Target, dTTP/UTP pyrophosphatase from Eubacteriales: MALILASGSPRRRELMALIAPDYTVMTSDVDESKIAADTPAHLAQALATAKARAVAASHPEDIVCGFDTVVECDGEVFGKPHDEADALRMLRALSGCTHKVHTGVCICRGTRAAATVETTLVTFSSIEEEDLLAYVRTPEPYDKAGAYAIQGHAALWCVGIAGCYYNIMGLPVHRAAQLLRAFR

Starting nanobody binder, numbered sequentially: AVQLQASGGGFVQPGGSLRLSCAASGFTDDIDVTGWFRQAPGKEREFVSAIGWSDGSTYYADSVKGRFTISRDNSKNTVYLQMNSLRAEDTATYYCAADAYDVSSGGYDYYWGQGTQVTVSS

Computed backbone of the complex, before any changes:
Amino acid sequence: MALILASGSPRRRELMALIAPDYTVMTSDVDESKIAADTPAHLAQALATAKARAVAASHPEDIVCGFDTVVECDGEVFGKPHDEADALRMLRALSGCTHKVHTGVCICRGTRAAATVETTLVTFSSIEEEDLLAYVRTPEPYDKAGAYAIQGHAALWCVGIAGCYYNIMGLPVHRAAQLLRAFR
Amino acid sequence: AVQLQASGGGFVQPGGSLRLSCAASGFTDDIDVTGWFRQAPGKEREFVSAIGWSDGSTYYADSVKGRFTISRDNSKNTVYLQMNSLRAEDTATYYCAADAYDVSSGGYDYYWGQGTQVTVSS
Repeated sequence: MALILASGSPRRRELMALIAPDYTVMTSDVDESKIAADTPAHLAQALATAKARAVAASHPEDIVCGFDTVVECDGEVFGKPHDEADALRMLRALSGCTHKVHTGVCICRGTRAAATVETTLVTFSSIEEEDLLAYVRTPEPYDKAGAYAIQGHAALWCVGIAGCYYNIMGLPVHRAAQLLRAFR
Repeated sequence: AVQLQASGGGFVQPGGSLRLSCAASGFTDDIDVTGWFRQAPGKEREFVSAIGWSDGSTYYADSVKGRFTISRDNSKNTVYLQMNSLRAEDTATYYCAADAYDVSSGGYDYYWGQGTQVTVSS
């Protein structure tokens, strides 16, 4: 019986190490465009569940942990930006506002599954256009929901956080650890 | 820490091609994104292209879309930028950079390679 992290995210790999010293990374292809939900929070949960179940299908004796993070701004889901212009669009929308970060968590073994979603509120200051342009000229915004990394240089814009900080990085460590304890 | 070595620059005529390489060494397992950026004399550094290490997603500036292709060779920890249909305005120093976790500082930071010159001139 092994513990499997169903994510290739380096950020999640670092955080998962806090929960368990030994685990294996495995991913599988999930067509995320085929998954729908009625709210951004439910979408994150559905996507995390799909990722965990896709790996679990070939590892029925193992515990599989799936995660998915979306940013919600005024009801719109911000995923990973498609290009530089999309990154700017997202950051302009987040500037001077409080937004939500939802991370779905699914832990499964065989037919057993537990799934939930963790939500953190993040407030950004108004961001000067010059600073936005400088930011998208770095590698940080790419491959990240909402085009930013709270643990990186976007921290300079963070006025406050209500909820789990690690949730913003993509793995709500406390919630995930509690769910995993129930499976053991 | 991550160390980046960029290479492959040179002189080329308009319409020509070059391939840039960015070789990563050190703690490469902690890289989130590798990107290419360029700076022409008297201009600000601008984004060219990036590739995410988690799923291989690619990103392009509008000015290079359709002409440049970024790719990654996982076995060599090397990211490539294939530059086709080069134009005079592509002349710049090209830098590769990575967003990565730095064990020594306990945080994420940017790592920049040395620049490689691309000159497109008739």

All structures and binding outcomes here are computed predictions, not measurements.

## Trial 1: Asp99Leu

Problem: Binder Asp99, in CDR3, touches target Pro139 and Glu140 and salt-bridges Lys144. Does Asp99Leu retain less affinity than the starting design, our first reference?

Solution: Yes, it is predicted to retain less. Leucine keeps the packing, but losing the bridge probably outweighs relieving repulsion from Glu140.

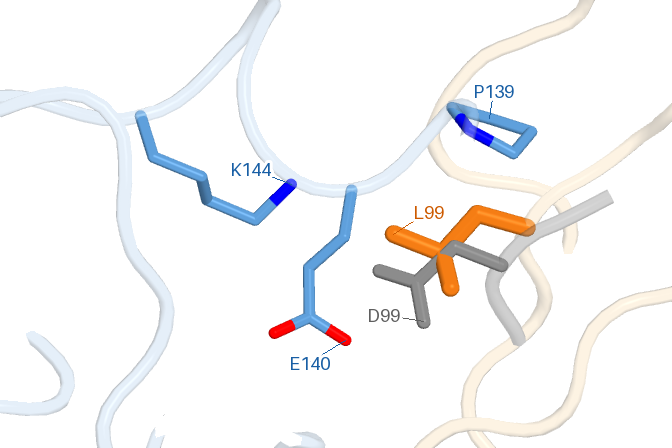
Asp99Leu, with the old side chain gray, the new orange, and target Pro139, Glu140 and Lys144 blue. In every panel, a dashed line is a polar contact in that particular model; the text goes by what most predictions agree on, which may be fewer bonds.

## Trial 2: Asp30Asn

Problem: Binder Asp30, in CDR1, has no stable target contact. Does Asp30Asn weaken or strengthen binding?

Solution: Neither; predicted binding is steady. Asparagine only grazes target Pro10 and Glu14, and the reference stays.

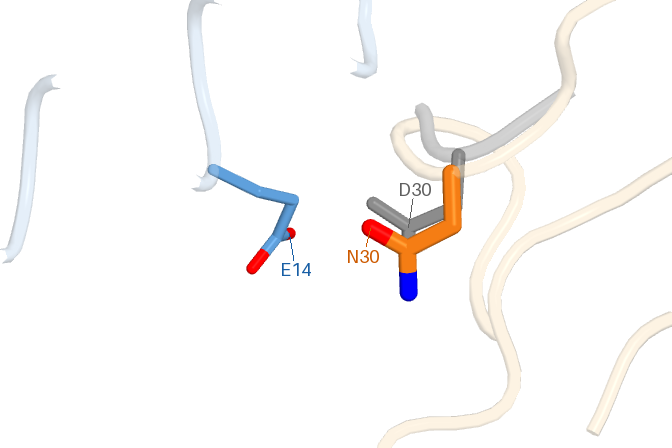
Asp30Asn near target Glu14.

## Trial 3: Ser54Met

Problem: Binder Ser54, in CDR2, touches target Gly8 and hydrogen-bonds to Asp143. Would Ser54Met mature affinity?

Solution: No, it erodes predicted affinity. Methionine still touches Gly8 but loses the hydrogen bond, and may be too bulky for this polar spot.

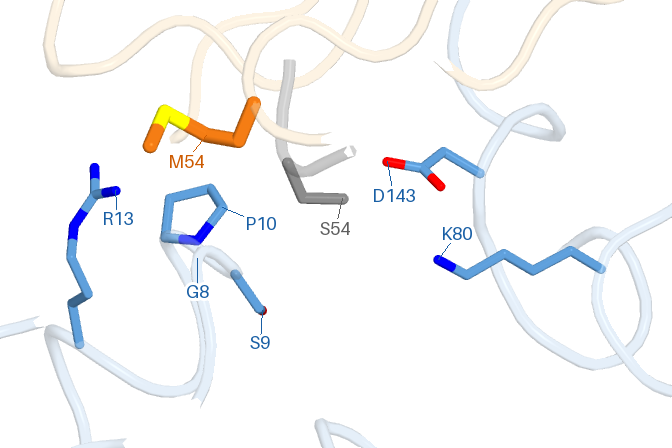
Ser54Met near target Gly8 and Asp143.

## Trial 4: Ser57Gly

Problem: Binder Ser57, in CDR2, only brushes target Asp143. Is binding enhanced by Ser57Gly?

Solution: No, modelled binding is essentially unaltered. Glycine makes no lasting contact, suggesting that the serine contributes little.

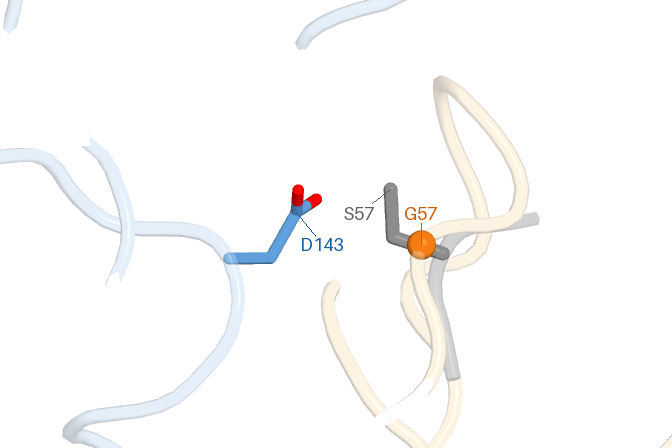
Ser57Gly beside target Asp143.

## Trial 5: Tyr108Glu

Problem: Binder Tyr108, in CDR3, lies against target Arg11 and Gln151 and hydrogen-bonds to Glu14. Does Tyr108Glu damage the interface?

Solution: No, it is predicted to benefit binding and joins the reference. Glutamate salt-bridges target Arg11, hydrogen-bonds to Gln151 and fits against Glu140, Ala149 and Gly152. An acid probably suits the nearby positive charge. Elsewhere, binder Asp30 gains a bridge to target Arg13.

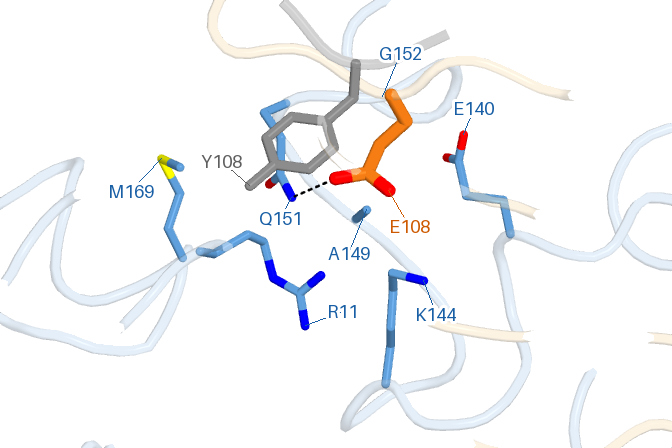
Tyr108Glu among target Arg11, Glu140, Ala149, Gln151 and Gly152.

## Trial 6: Val103Ser

Problem: Binder Val103, in CDR3, rests against target Glu14. Does Val103Ser make the binder stickier?

Solution: No, it is modelled as about equally sticky. Serine hardly reaches Glu14, so that contact seems dispensable.

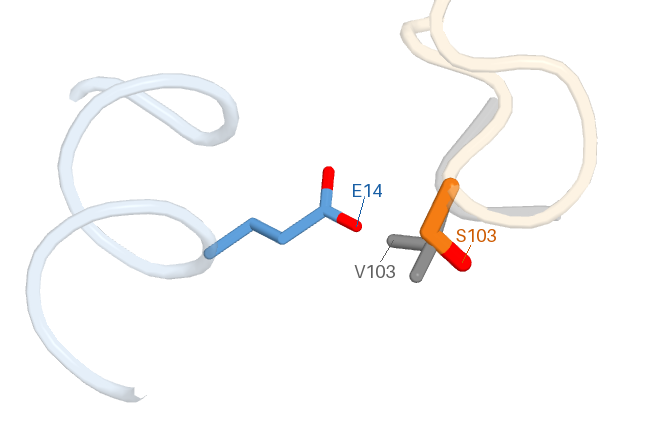
Val103Ser beside target Glu14.

## Trial 7: Asp32Asn and Tyr110Val

Problem: Binder Asp32, in CDR1, salt-bridges target Arg11 and Lys144. Binder Tyr110, in CDR3, hydrogen-bonds to target Glu140 and His153. Does Asp32Asn with Tyr110Val retain less affinity than the reference?

Solution: Yes, predicted affinity falls. Asparagine offers just a hydrogen bond to Arg11, and valine touches only target Pro139. Lost charge pairing or hydrogen bonding could be responsible; this trial cannot separate them.

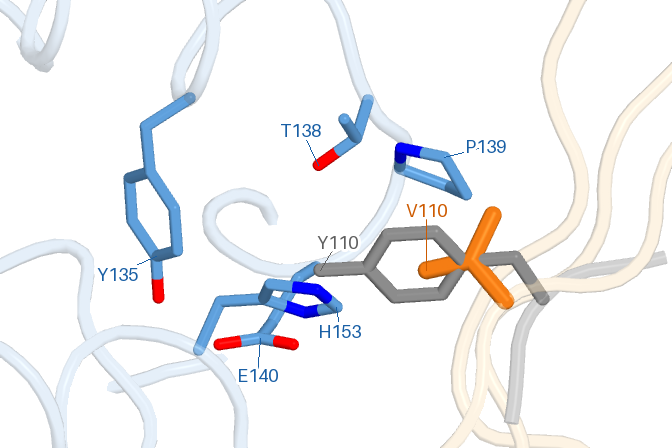
Tyr110Val near target Pro139, Glu140 and His153.

## Trial 8: Tyr101Pro

Problem: Binder Tyr101, in CDR3, nestles against target Pro10, Arg11, Glu14 and Met169. Does Tyr101Pro weaken or strengthen binding?

Solution: It greatly weakens predicted binding. Proline merely skims Glu14. It lacks the aromatic ring's broad surface and may also distort the loop, since binder Val103 and Glu108 lose contacts too.

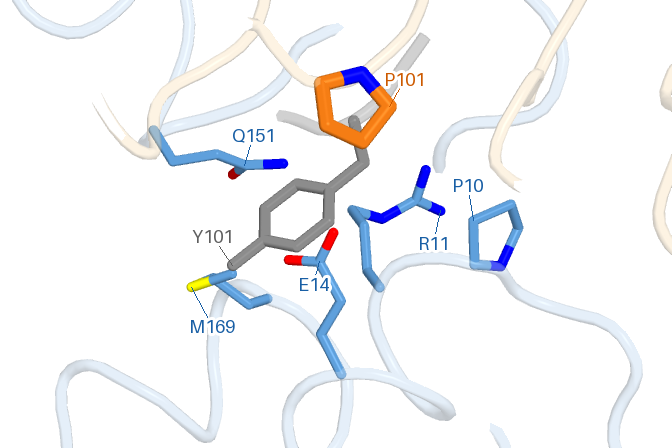
Tyr101Pro with target Pro10, Arg11, Glu14 and Met169.

## Trial 9: Asp30Asn and Asp32Glu

Problem: Binder Asp30 salt-bridges target Arg13, while binder Asp32 bridges target Arg11 and Lys144. Would Asp30Asn with Asp32Glu count as affinity-maturing?

Solution: Yes, predicted affinity matures, and both mutations enter the reference. Asparagine touches target Pro10 and hydrogen-bonds to Arg13. Glutamate keeps both bridges and adds packing against Arg11, which loses its bridge to binder Glu108. The longer acid may help, as Asp30Asn alone is neutral in an earlier reference, but Asp32Glu is untested alone.

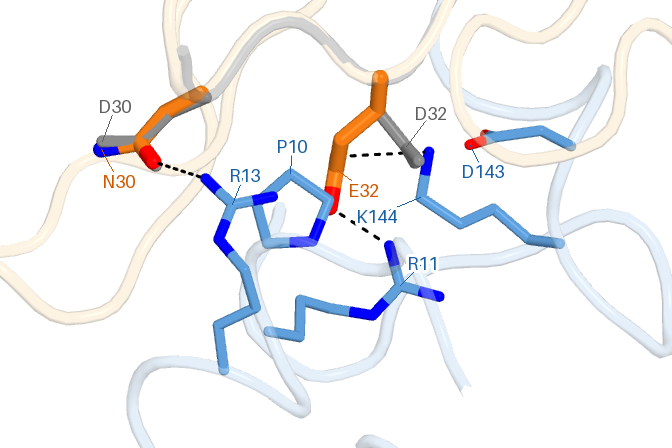
Asp30Asn and Asp32Glu with target Pro10, Arg11, Arg13 and Lys144.

## Trial 10: Tyr59Lys

Problem: Binder Tyr59, in CDR2, contacts target Pro81, His82 and Tyr142, hydrogen-bonding to the Tyr142 backbone. Is binding enhanced by Tyr59Lys?

Solution: Yes, computed binding is enhanced, and this becomes the reference. Lysine touches only His82, so its own contacts do not explain the gain. A new salt bridge from binder framework Glu44 to target Arg137 may contribute.

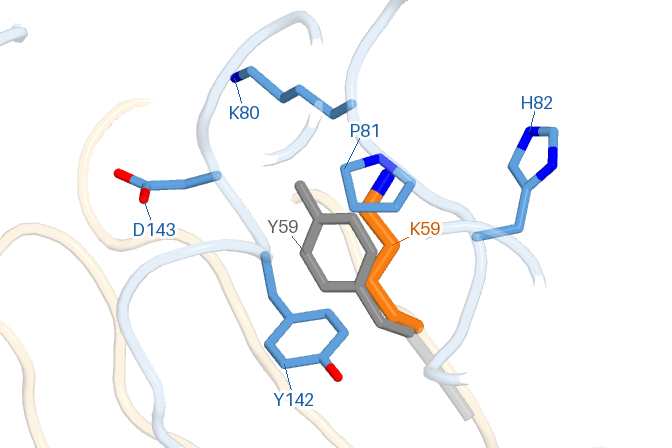
Tyr59Lys near target Pro81, His82 and Tyr142.

## Trial 11: Val103Thr

Problem: Binder Val103 still leans on target Glu14. Does Val103Thr damage the interface?

Solution: No, binding is expected to hold. Threonine preserves the contact, probably because its branched shape resembles valine's.

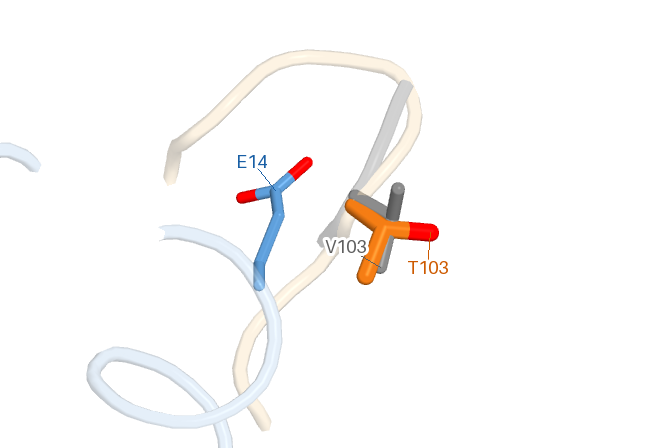
Val103Thr beside target Glu14.

## Trial 12: Asp29Asn

Problem: Binder Asp29, in CDR1, hydrogen-bonds through its backbone to target Arg13. Does Asp29Asn make the binder stickier?

Solution: No, it is predicted to be about as sticky. The backbone bond survives, so the side chain's charge appears unimportant.

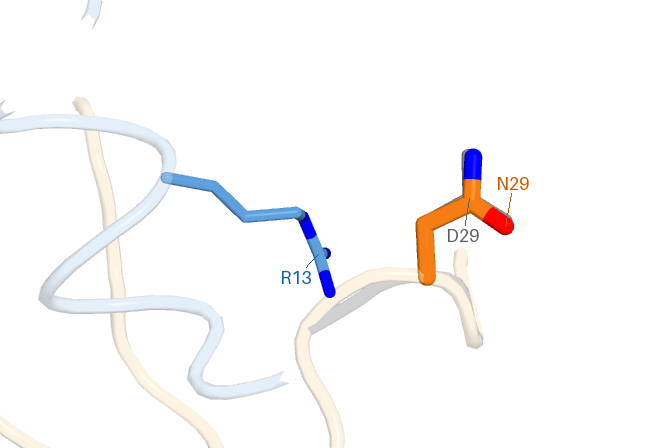
Asp29Asn beside target Arg13.

## Trial 13: Ala97Pro and Glu108Ala

Problem: Binder Ala97, in CDR3, touches target Pro139. Binder Glu108 now salt-bridges target Lys144 and still hydrogen-bonds to Gln151. Does Ala97Pro with Glu108Ala retain less affinity than the reference?

Solution: Yes, far less, by prediction. Proline still touches Pro139, but alanine makes no stable contact, and binder Asn30 loses its hold too. Removing the acid, constraining the backbone with proline, or both could be responsible.

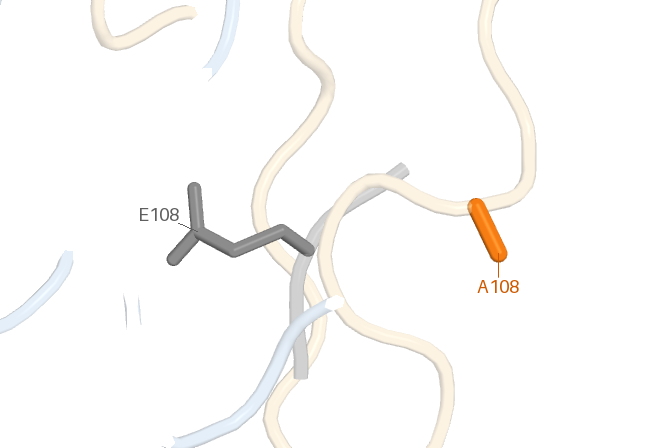
Glu108Ala, with the old binder overlaid on the new pose and no target residue close enough to draw.

## Trial 14: Ser54Thr

Problem: Binder Ser54 now touches only target Gly8. Does Ser54Thr weaken or strengthen binding?

Solution: Neither; modelled binding is steady. Threonine adds contact with target Ser9 and, being small and polar, probably fits more easily than methionine.

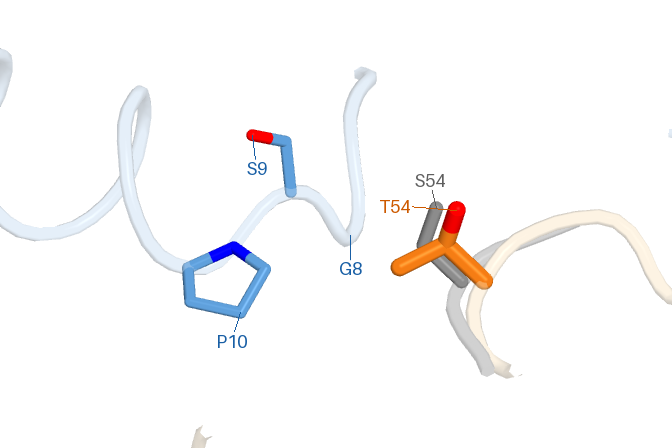
Ser54Thr with target Gly8, Ser9 and Pro10.

## Trial 15: Glu108Lys

Problem: Binder Glu108 pairs with target Lys144 and hydrogen-bonds to Gln151. Would Glu108Lys be an affinity-maturing mutation?

Solution: No, it erodes computed affinity. Lysine loses both interactions and rests only against target Gly152, near Arg11 and Lys144, whose positive charges likely repel it.

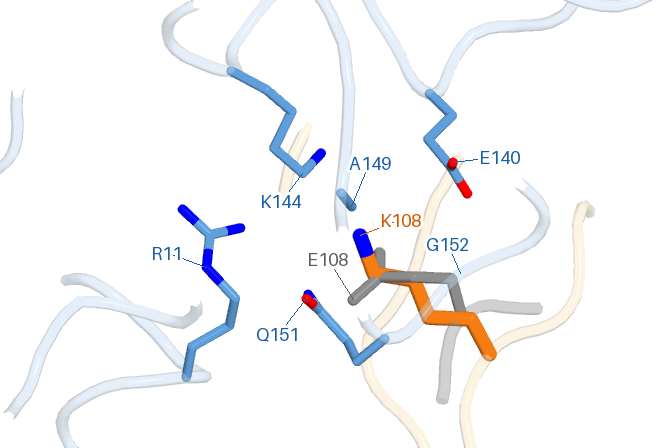
Glu108Lys among target Arg11, Lys144, Gln151 and Gly152.

## Trial 16: Val33Trp and Asp55Thr

Problem: Binder Val33, in CDR1, touches target Pro139 and Asp143. Binder Asp55, in CDR2, salt-bridges target Lys80. Is binding enhanced by Val33Trp with Asp55Thr?

Solution: No, predicted binding is greatly diminished. Tryptophan adds contact with target Tyr142 and a hydrogen bond to the Pro139 backbone, while threonine loses the bridge. Crowding, the missing charge or both may explain the drop.

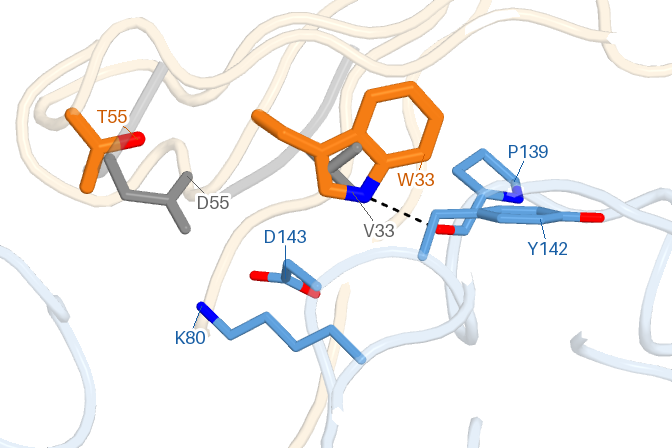
Val33Trp and Asp55Thr with target Lys80, Pro139, Tyr142 and Asp143.

## Trial 17: Tyr110Val

Problem: Binder Tyr110 touches target Pro139 and hydrogen-bonds to Thr138, Glu140 and His153. Does Tyr110Val alone damage the interface?

Solution: No, binding is predicted to hold, and the reference stays. Valine keeps only the Pro139 contact, so those hydrogen bonds seem expendable. This points toward Asp32Asn as the liability in trial 7, although the reference differs.

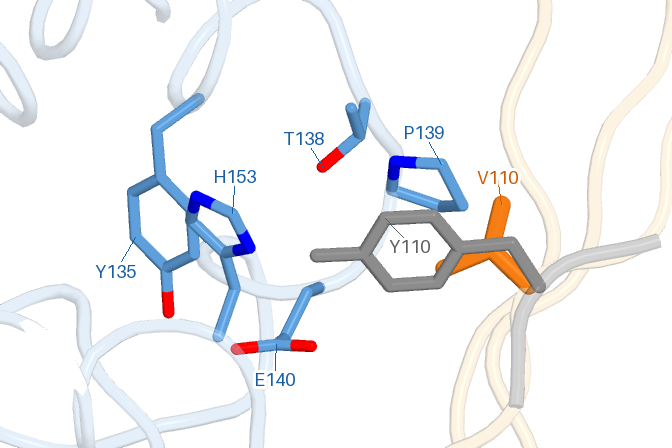
Tyr110Val with target Thr138, Pro139, Glu140 and His153.

## What the target wants

The best design carries Asp30Asn, Asp32Glu, Tyr59Lys and Tyr108Glu, and is predicted to bind far better than the start.

Final sequence: AVQLQASGGGFVQPGGSLRLSCAASGFTDNIEVTGWFRQAPGKEREFVSAIGWSDGSTKYADSVKGRFTISRDNSKNTVYLQMNSLRAEDTATYYCAADAYDVSSGGEDYYWGQGTQVTVSS

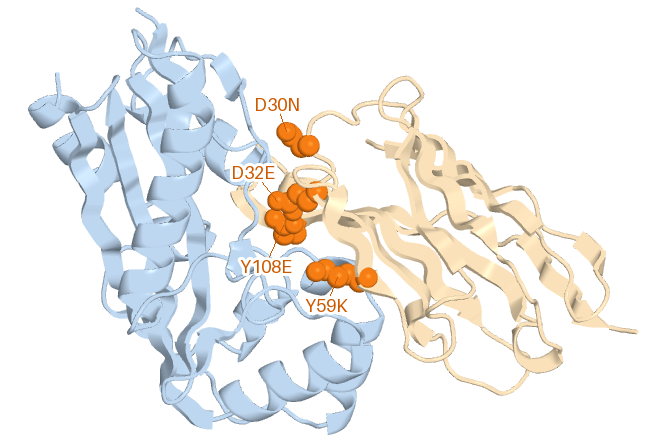
The final complex, with the target pale blue, the binder pale orange and the mutated side chains as orange spheres.

The predictions favor acids at binder positions 32, 99 and 108, facing target Arg11 and Lys144, and a broad aromatic side chain at 101 against target Pro10, Arg11, Glu14 and Met169. They also favor lysine over tyrosine at binder position 59, asparagine at 30 together with glutamate at 32, and a small polar residue at 54. Binder positions 29, 57, 103 and 110 tolerate the single mutations tried.

They disfavor removing or reversing those negative charges, proline at 101 and methionine at 54. Ala97Pro with Glu108Ala and Val33Trp with Asp55Thr are also pairs to avoid, though each mutation's share of the predicted loss is unresolved.